# A nanobody against a DUF1508 protein, mutation by mutation

The starting design was a nanobody (VHH) lying across the β-strands of its target, a DUF1508 domain-containing protein from a Gammaproteobacteria bacterium.

Target sequence: MNQKRAVEHYKDHELIFTAIPDKDGWRYTISIVTHKGDNSAVHSEQSDKAFGSDTLALQAAASHARQLVDENTSQ

Starting nanobody: QVQLQESGGGLVQAGGSLRLSCAGSGRTSDIMYMAWFRQAPGKEREFVSSIVVDVGSKVYRDSVKGRFTIARDNAANAVYLQMNSLKPEDTAVYYCAALLEGEDYLYWGQGTQVTVSS

A model of the two together, with the target as the first chain:
Amino acid sequence: MNQKRAVEHYKDHELIFTAIPDKDGWRYTISIVTHKGDNSAVHSEQSDKAFGSDTLALQAAASHARQLVDENTSQ
Amino acid sequence: QVQLQESGGGLVQAGGSLRLSCAGSGRTSDIMYMAWFRQAPGKEREFVSSIVVDVGSKVYRDSVKGRFTIARDNAANAVYLQMNSLKPEDTAVYYCAALLEGEDYLYWGQGTQVTVSS
Repeated sequence: MNQKRAVEHYKDHELIFTAIPDKDGWRYTISIVTHKGDNSAVHSEQSDKAFGSDTLALQAAASHARQLVDENTSQ
Repeated sequence: QVQLQESGGGLVQAGGSLRLSCAGSGRTSDIMYMAWFRQAPGKEREFVSSIVVDVGSKVYRDSVKGRFTIARDNAANAVYLQMNSLKPEDTAVYYCAALLEGEDYLYWGQGTQVTVSS
């Protein structure tokens, strides 16, 4: 099984999602890259739980990443 | 850790073209994102273009869209920036950057000068 990656552009951020196969299903990682100012800011997270499919993992990753951006996750 | 080295900069007349290259060395297998930034004298460094590994998704700054093309050579762990229809306002030091899977910071190259004369 191979990892799956997807990208979304949201409110001046590039959201990068990776679904990674695990013995319990699929986990995700996200990276949020902010393209503002002198330095691009990067924030990365991994899911705590596994999902039933790569599609479900990527959907959860997208929802979580958008929430982080909306919460002003520049930190 | 990763080291990045840019090349291909130089002096070109307005309307001309240049092709920048960025070669990565070190732990390059974990690179998931590569980008070009630029910094003109007295200005803040600004995003130019990016590409995500495997997906091939590309982003461009609006002012270069249609003129610049980013591409990645999967075998060489290298990224290129084809710059066409260059304008004097494109004059800057161009920097390559990379993000490794799971890290919260970008690796940066040393930069390559692009000078566009009118």

Numbering runs sequentially along each chain, not by an antibody scheme, and residues belong to the nanobody unless marked as the target's. CDR2 sat over target R5, V7 and E14, while CDR1 covered target I16 and V33. CDR3 reached target T29, V42 and S44, and the framework met the target loop from H35 to S40. Nothing was tested at the bench: all structures and binding effects were computed predictions. Each variant was compared with the baseline, the best design up to that point.

## The central strands

The first mutation was S to T at position 50 in CDR2, where serine hydrogen-bonded to target E14. The calculation disfavored it. Threonine touched E14 without that bond, and Y33 lost its hydrogen bond to target H35. The extra methyl group may have disturbed the local polar geometry.

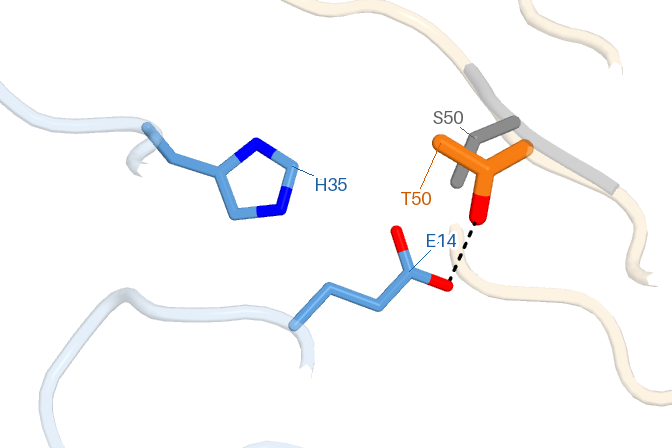
S to T at position 50 near target E14 and H35, with the old side chain gray, the new one orange and target residues blue. These views use one predicted model apiece and draw its polar contacts as dashes; the discussion ignores those that don't recur across predictions.

L to F at position 99 replaced a CDR3 leucine resting against target V42. The modelled interface deteriorated. Phenylalanine could not be placed reliably, so crowding by the ring was only a possible explanation.

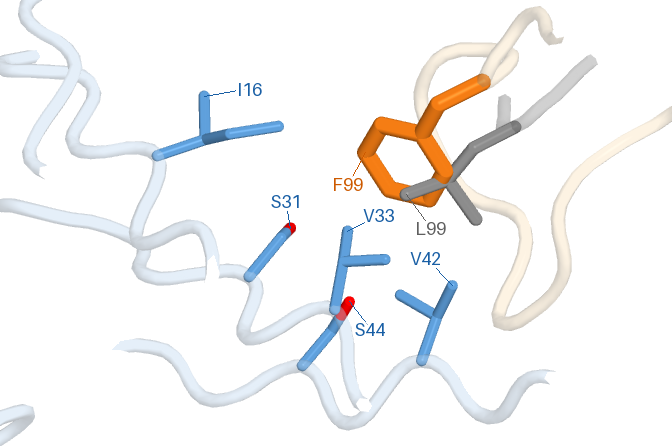
L to F at position 99, with target V33 and V42.

In CDR1, M to V at position 32 shortened a side chain that touched target I16. This variant was favored and became the baseline. Valine lay against target R5, and E101 settled onto target T18 and T29, although D104 lost its bond to the target S44 side chain. The smaller residue perhaps let neighboring loops seat better.

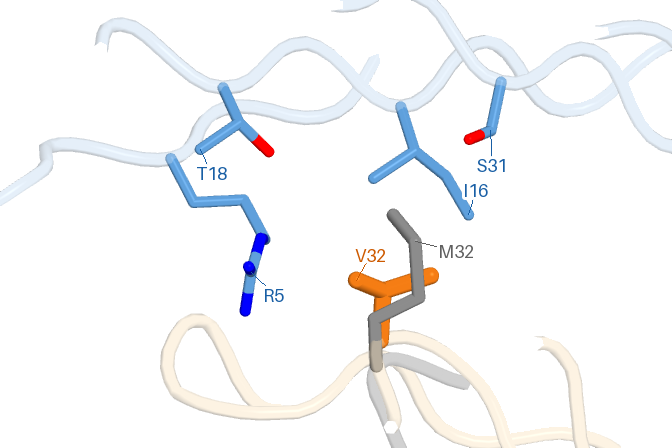
M to V at position 32, with target R5, I16 and T18.

The next variant combined G to D at position 56, L to V at position 99 and D to S at position 104. G56 had no consistent partner, L99 touched target V42, and D104 hydrogen-bonded to the target S44 backbone. The modelled interface improved, and all three were carried forward.

D56 still lacked a partner, V99 retained the V42 contact, and S104 kept the backbone bond while adding contact with target H43. Elsewhere, Y33 met target E14 and L106 met target S40, while E103 lost its backbone bond to target S44. Smaller CDR3 side chains may have fitted more easily, but no single mutation could be credited.

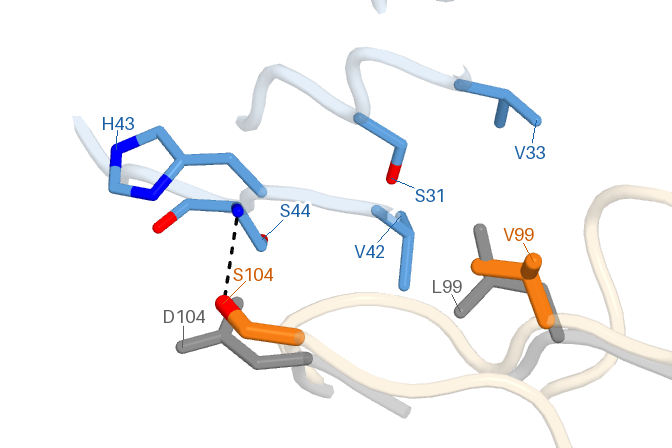
D to S at position 104 and L to V at position 99, with target V42, H43 and S44.

## CDR2 along the first strand

S to Y at position 57 put a ring where serine touched target V7. The calculation had no real preference, and serine stayed. Tyrosine kept that contact and hydrogen-bonded to target E14, but S50 and Y33 lost their hold on E14, suggesting an even trade.

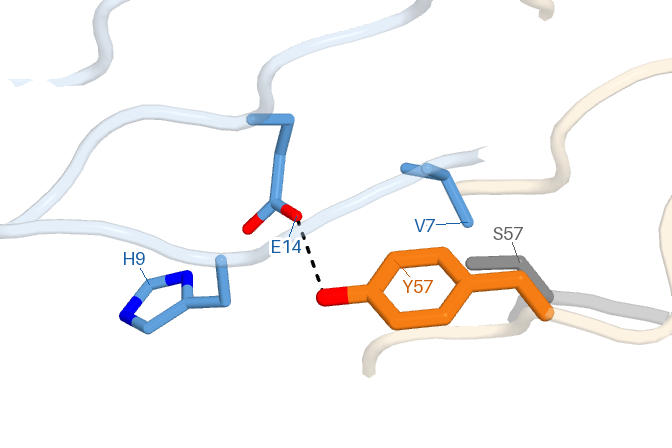
S to Y at position 57, with target V7, H9 and E14.

V to L at position 53 altered a residue with a backbone hydrogen bond to target R5. This was disfavored. The bond survived, and the only loss was between S104 and target H43, so the local contacts offered little explanation.

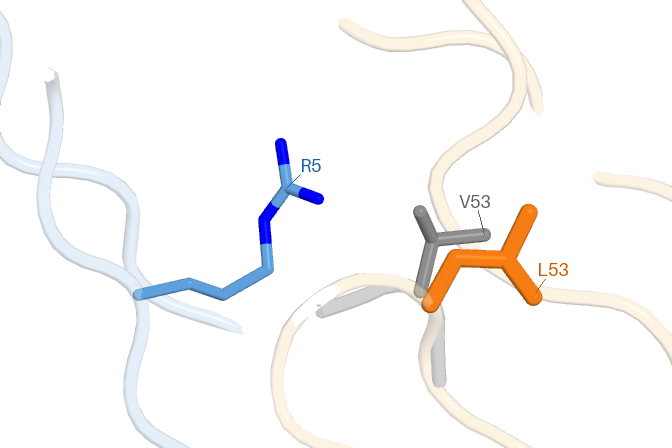
V to L at position 53, beside target R5.

## CDR3 over target T18 and T29

E to L at position 101 replaced a glutamate that formed a salt bridge with target R5 and lay on target T18 and T29. The modelled interface improved, and leucine joined the baseline. It gave up the salt bridge but still covered both threonines. Their methyl groups probably suited a nonpolar partner, whereas partly burying a carboxylate carries a desolvation cost.

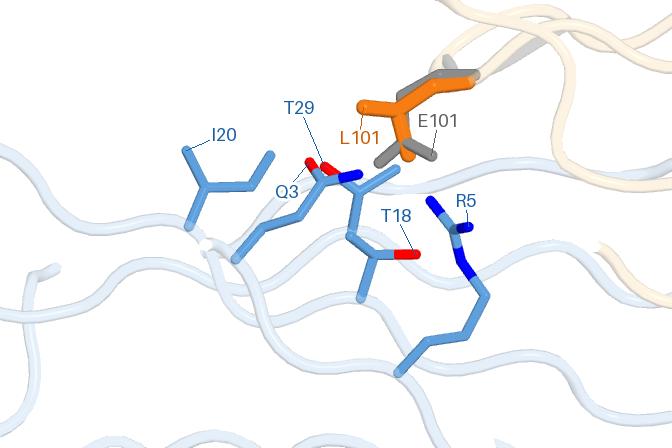
E to L at position 101, with target R5, T18 and T29.

L to Y at position 101 then placed a larger residue on the same threonines. The calculation disfavored the swap, even though tyrosine also reached target I20 and hydrogen-bonded to target T29. Like glutamate, it may have brought a polar group where plain aliphatic packing worked better.

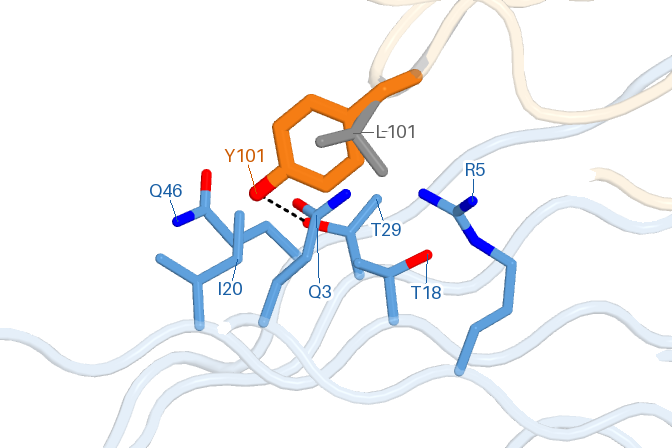
L to Y at position 101, with target T18, I20 and T29.

## Around target R5, H9 and E14

S to G at position 57 removed a side chain that, in this baseline, touched target V7 and hydrogen-bonded to target H9. The modelled interface was about as good as before, so the baseline stood. Glycine only grazed V7, and S50 lost its bond to target E14. Apparently neither hydrogen bond was indispensable here.

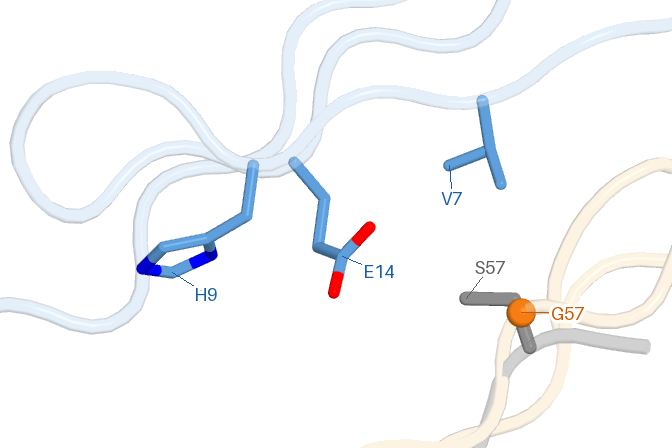
S to G at position 57, with target V7, H9 and E14.

V to D at position 32, S to N at position 50 and S to A at position 104 came together. The old residues had engaged target R5, E14 and the S44 backbone, respectively. The combination was strongly disfavored. None of the new residues had a dependable placement, which left the cause unresolved.

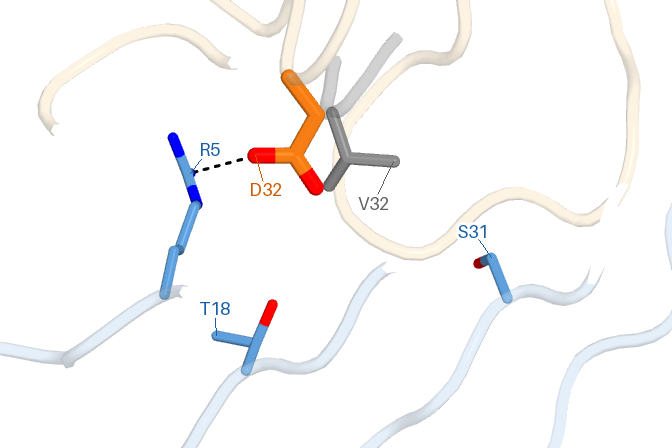
V to D at position 32, with target R5, T18 and S31.

## The flanks of the sheet

In CDR3, G to R at position 102 added a long side chain where glycine had only brushed target T29, S44 and Q46. The calculation favored it, and it was kept. Arginine lay against Q46, framework R45 gained a backbone hydrogen bond to target D38, and L106 left target V42. The side chain plausibly made use of a polar edge that glycine had left uncovered.

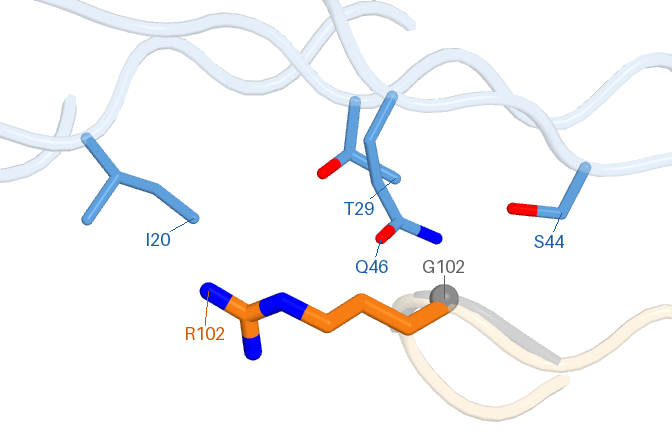
G to R at position 102, with target T29, S44 and Q46.

Another variant carried V to P at position 55, S to G at position 57 and L to W at position 106. V55 had covered target R5 and V7, S57 also touched V7, and L106 touched target S40. The modelled interface deteriorated sharply.

Tryptophan spread over target V33, S40 and V42 and bonded to the S40 backbone. However, positions 55 and 57 both lost V7, the salt bridge from D54 to target R5 broke, and R45 lost its bond to target D38. Disruption of CDR2 may have outweighed the new packing, although the individual effects could not be separated.

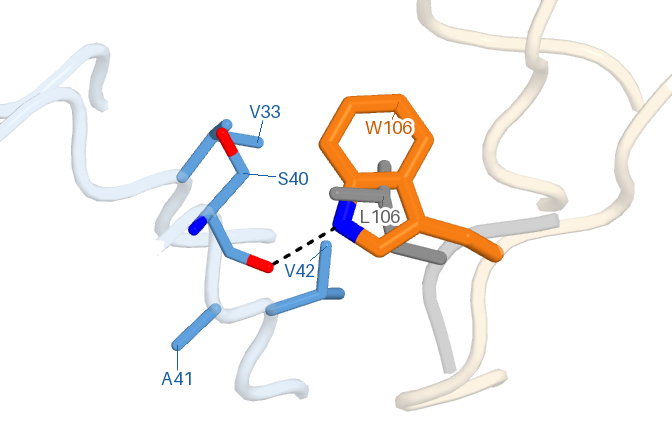
L to W at position 106, with target V33, S40 and V42.

## From the middle of the sheet to its edges

Y to R at position 33 replaced the CDR1 ring that rested on target I16 and V33 and hydrogen-bonded to target H35. It was disfavored by the calculation. Arginine kept the packing and formed a salt bridge with target E14, but the H35 bond disappeared, as did those made by S50 and R45. A ring probably suited this largely nonpolar patch better than a flexible, charged chain.

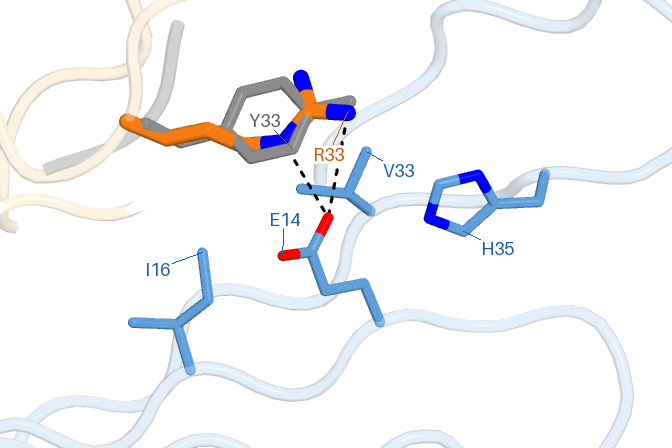
Y to R at position 33, with target E14, I16, V33 and H35.

S to N at position 104 changed the serine that touched target H43 and bonded to the target S44 backbone. The result was essentially neutral, and serine was retained. Asparagine lost H43 but preserved the backbone bond, which may have been the more important interaction.

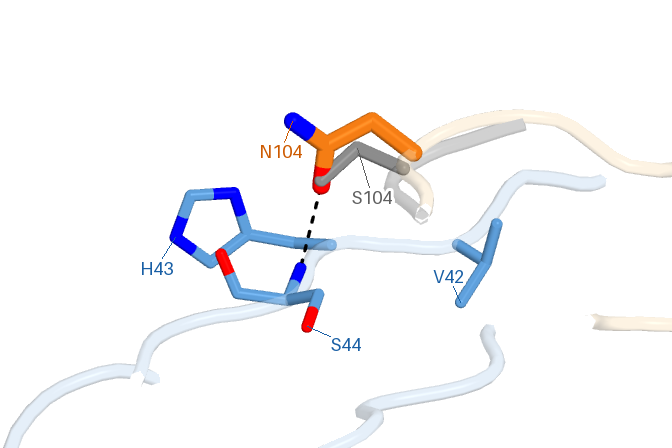
S to N at position 104, with target H43 and S44.

Back in CDR2, V to D at position 55 introduced a charge where valine lay on target R5 and V7. The calculation disfavored this by a wide margin. Aspartate touched both but formed no salt bridge with R5, and framework contacts with the target loop shifted. The likely cost was an uncompensated charge against nonpolar V7.

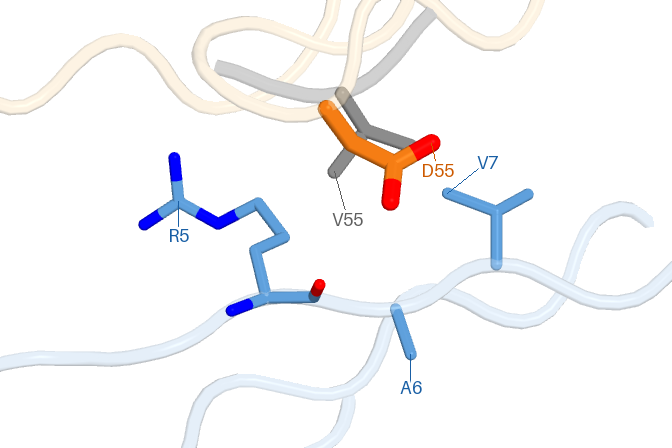
V to D at position 55, with target R5, A6 and V7.

R to M at position 102 exchanged the arginine on target Q46 for an uncharged chain. Here the modelled interface deteriorated. Methionine kept Q46 and added target T29, while E103 regained its backbone bond to target S44. Those contacts did not explain the decline, though a polar residue may simply have suited this edge better.

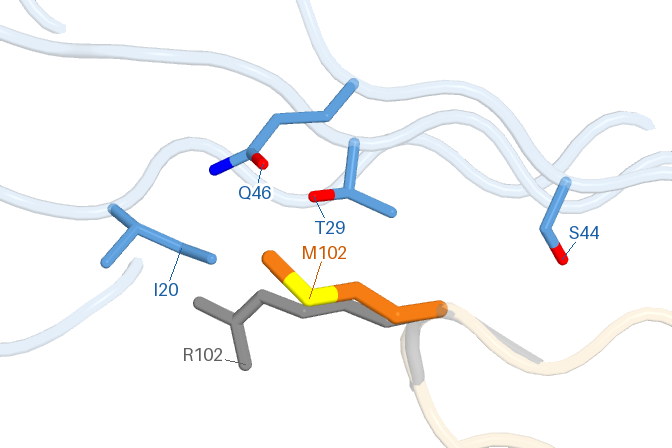
R to M at position 102, with target T29, S44 and Q46.

## The whole interface

The best design carried V32, D56, V99, L101, R102 and S104. The calculation strongly favored it over the start, and its interface was predicted with confidence.

Final nanobody: QVQLQESGGGLVQAGGSLRLSCAGSGRTSDIVYMAWFRQAPGKEREFVSSIVVDVDSKVYRDSVKGRFTIARDNAANAVYLQMNSLKPEDTAVYYCAAVLLRESYLYWGQGTQVTVSS

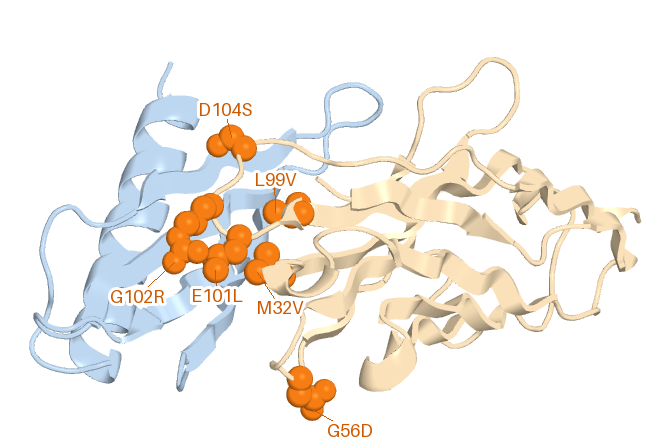
The final complex, with the target pale blue, the nanobody pale orange and side chains that differ from the start as orange spheres.

Across the target's strands, the predictions favored modest aliphatic side chains: valine at 32 and 55 near target R5, and leucine at 101 on target T18 and T29. Valine at 99 on target V42 was favored as part of a combination. Tyrosine was preferred to arginine at 33, over target I16 and V33, and arginine did best at 102, beside target Q46.

Polar support came from S50 to target E14, D54 to target R5, and serine or asparagine at 104 to the target S44 backbone. V52 and the framework also made contacts but were never varied, while position 57 tolerated both glycine and tyrosine.

The predictions argued against extra bulk at 50, 53 and 99, glutamate or tyrosine at 101, and especially aspartate at 55. Overall, they favored side chains matched to the local size and polarity of the surface, even when an alternative offered more contacts or a salt bridge.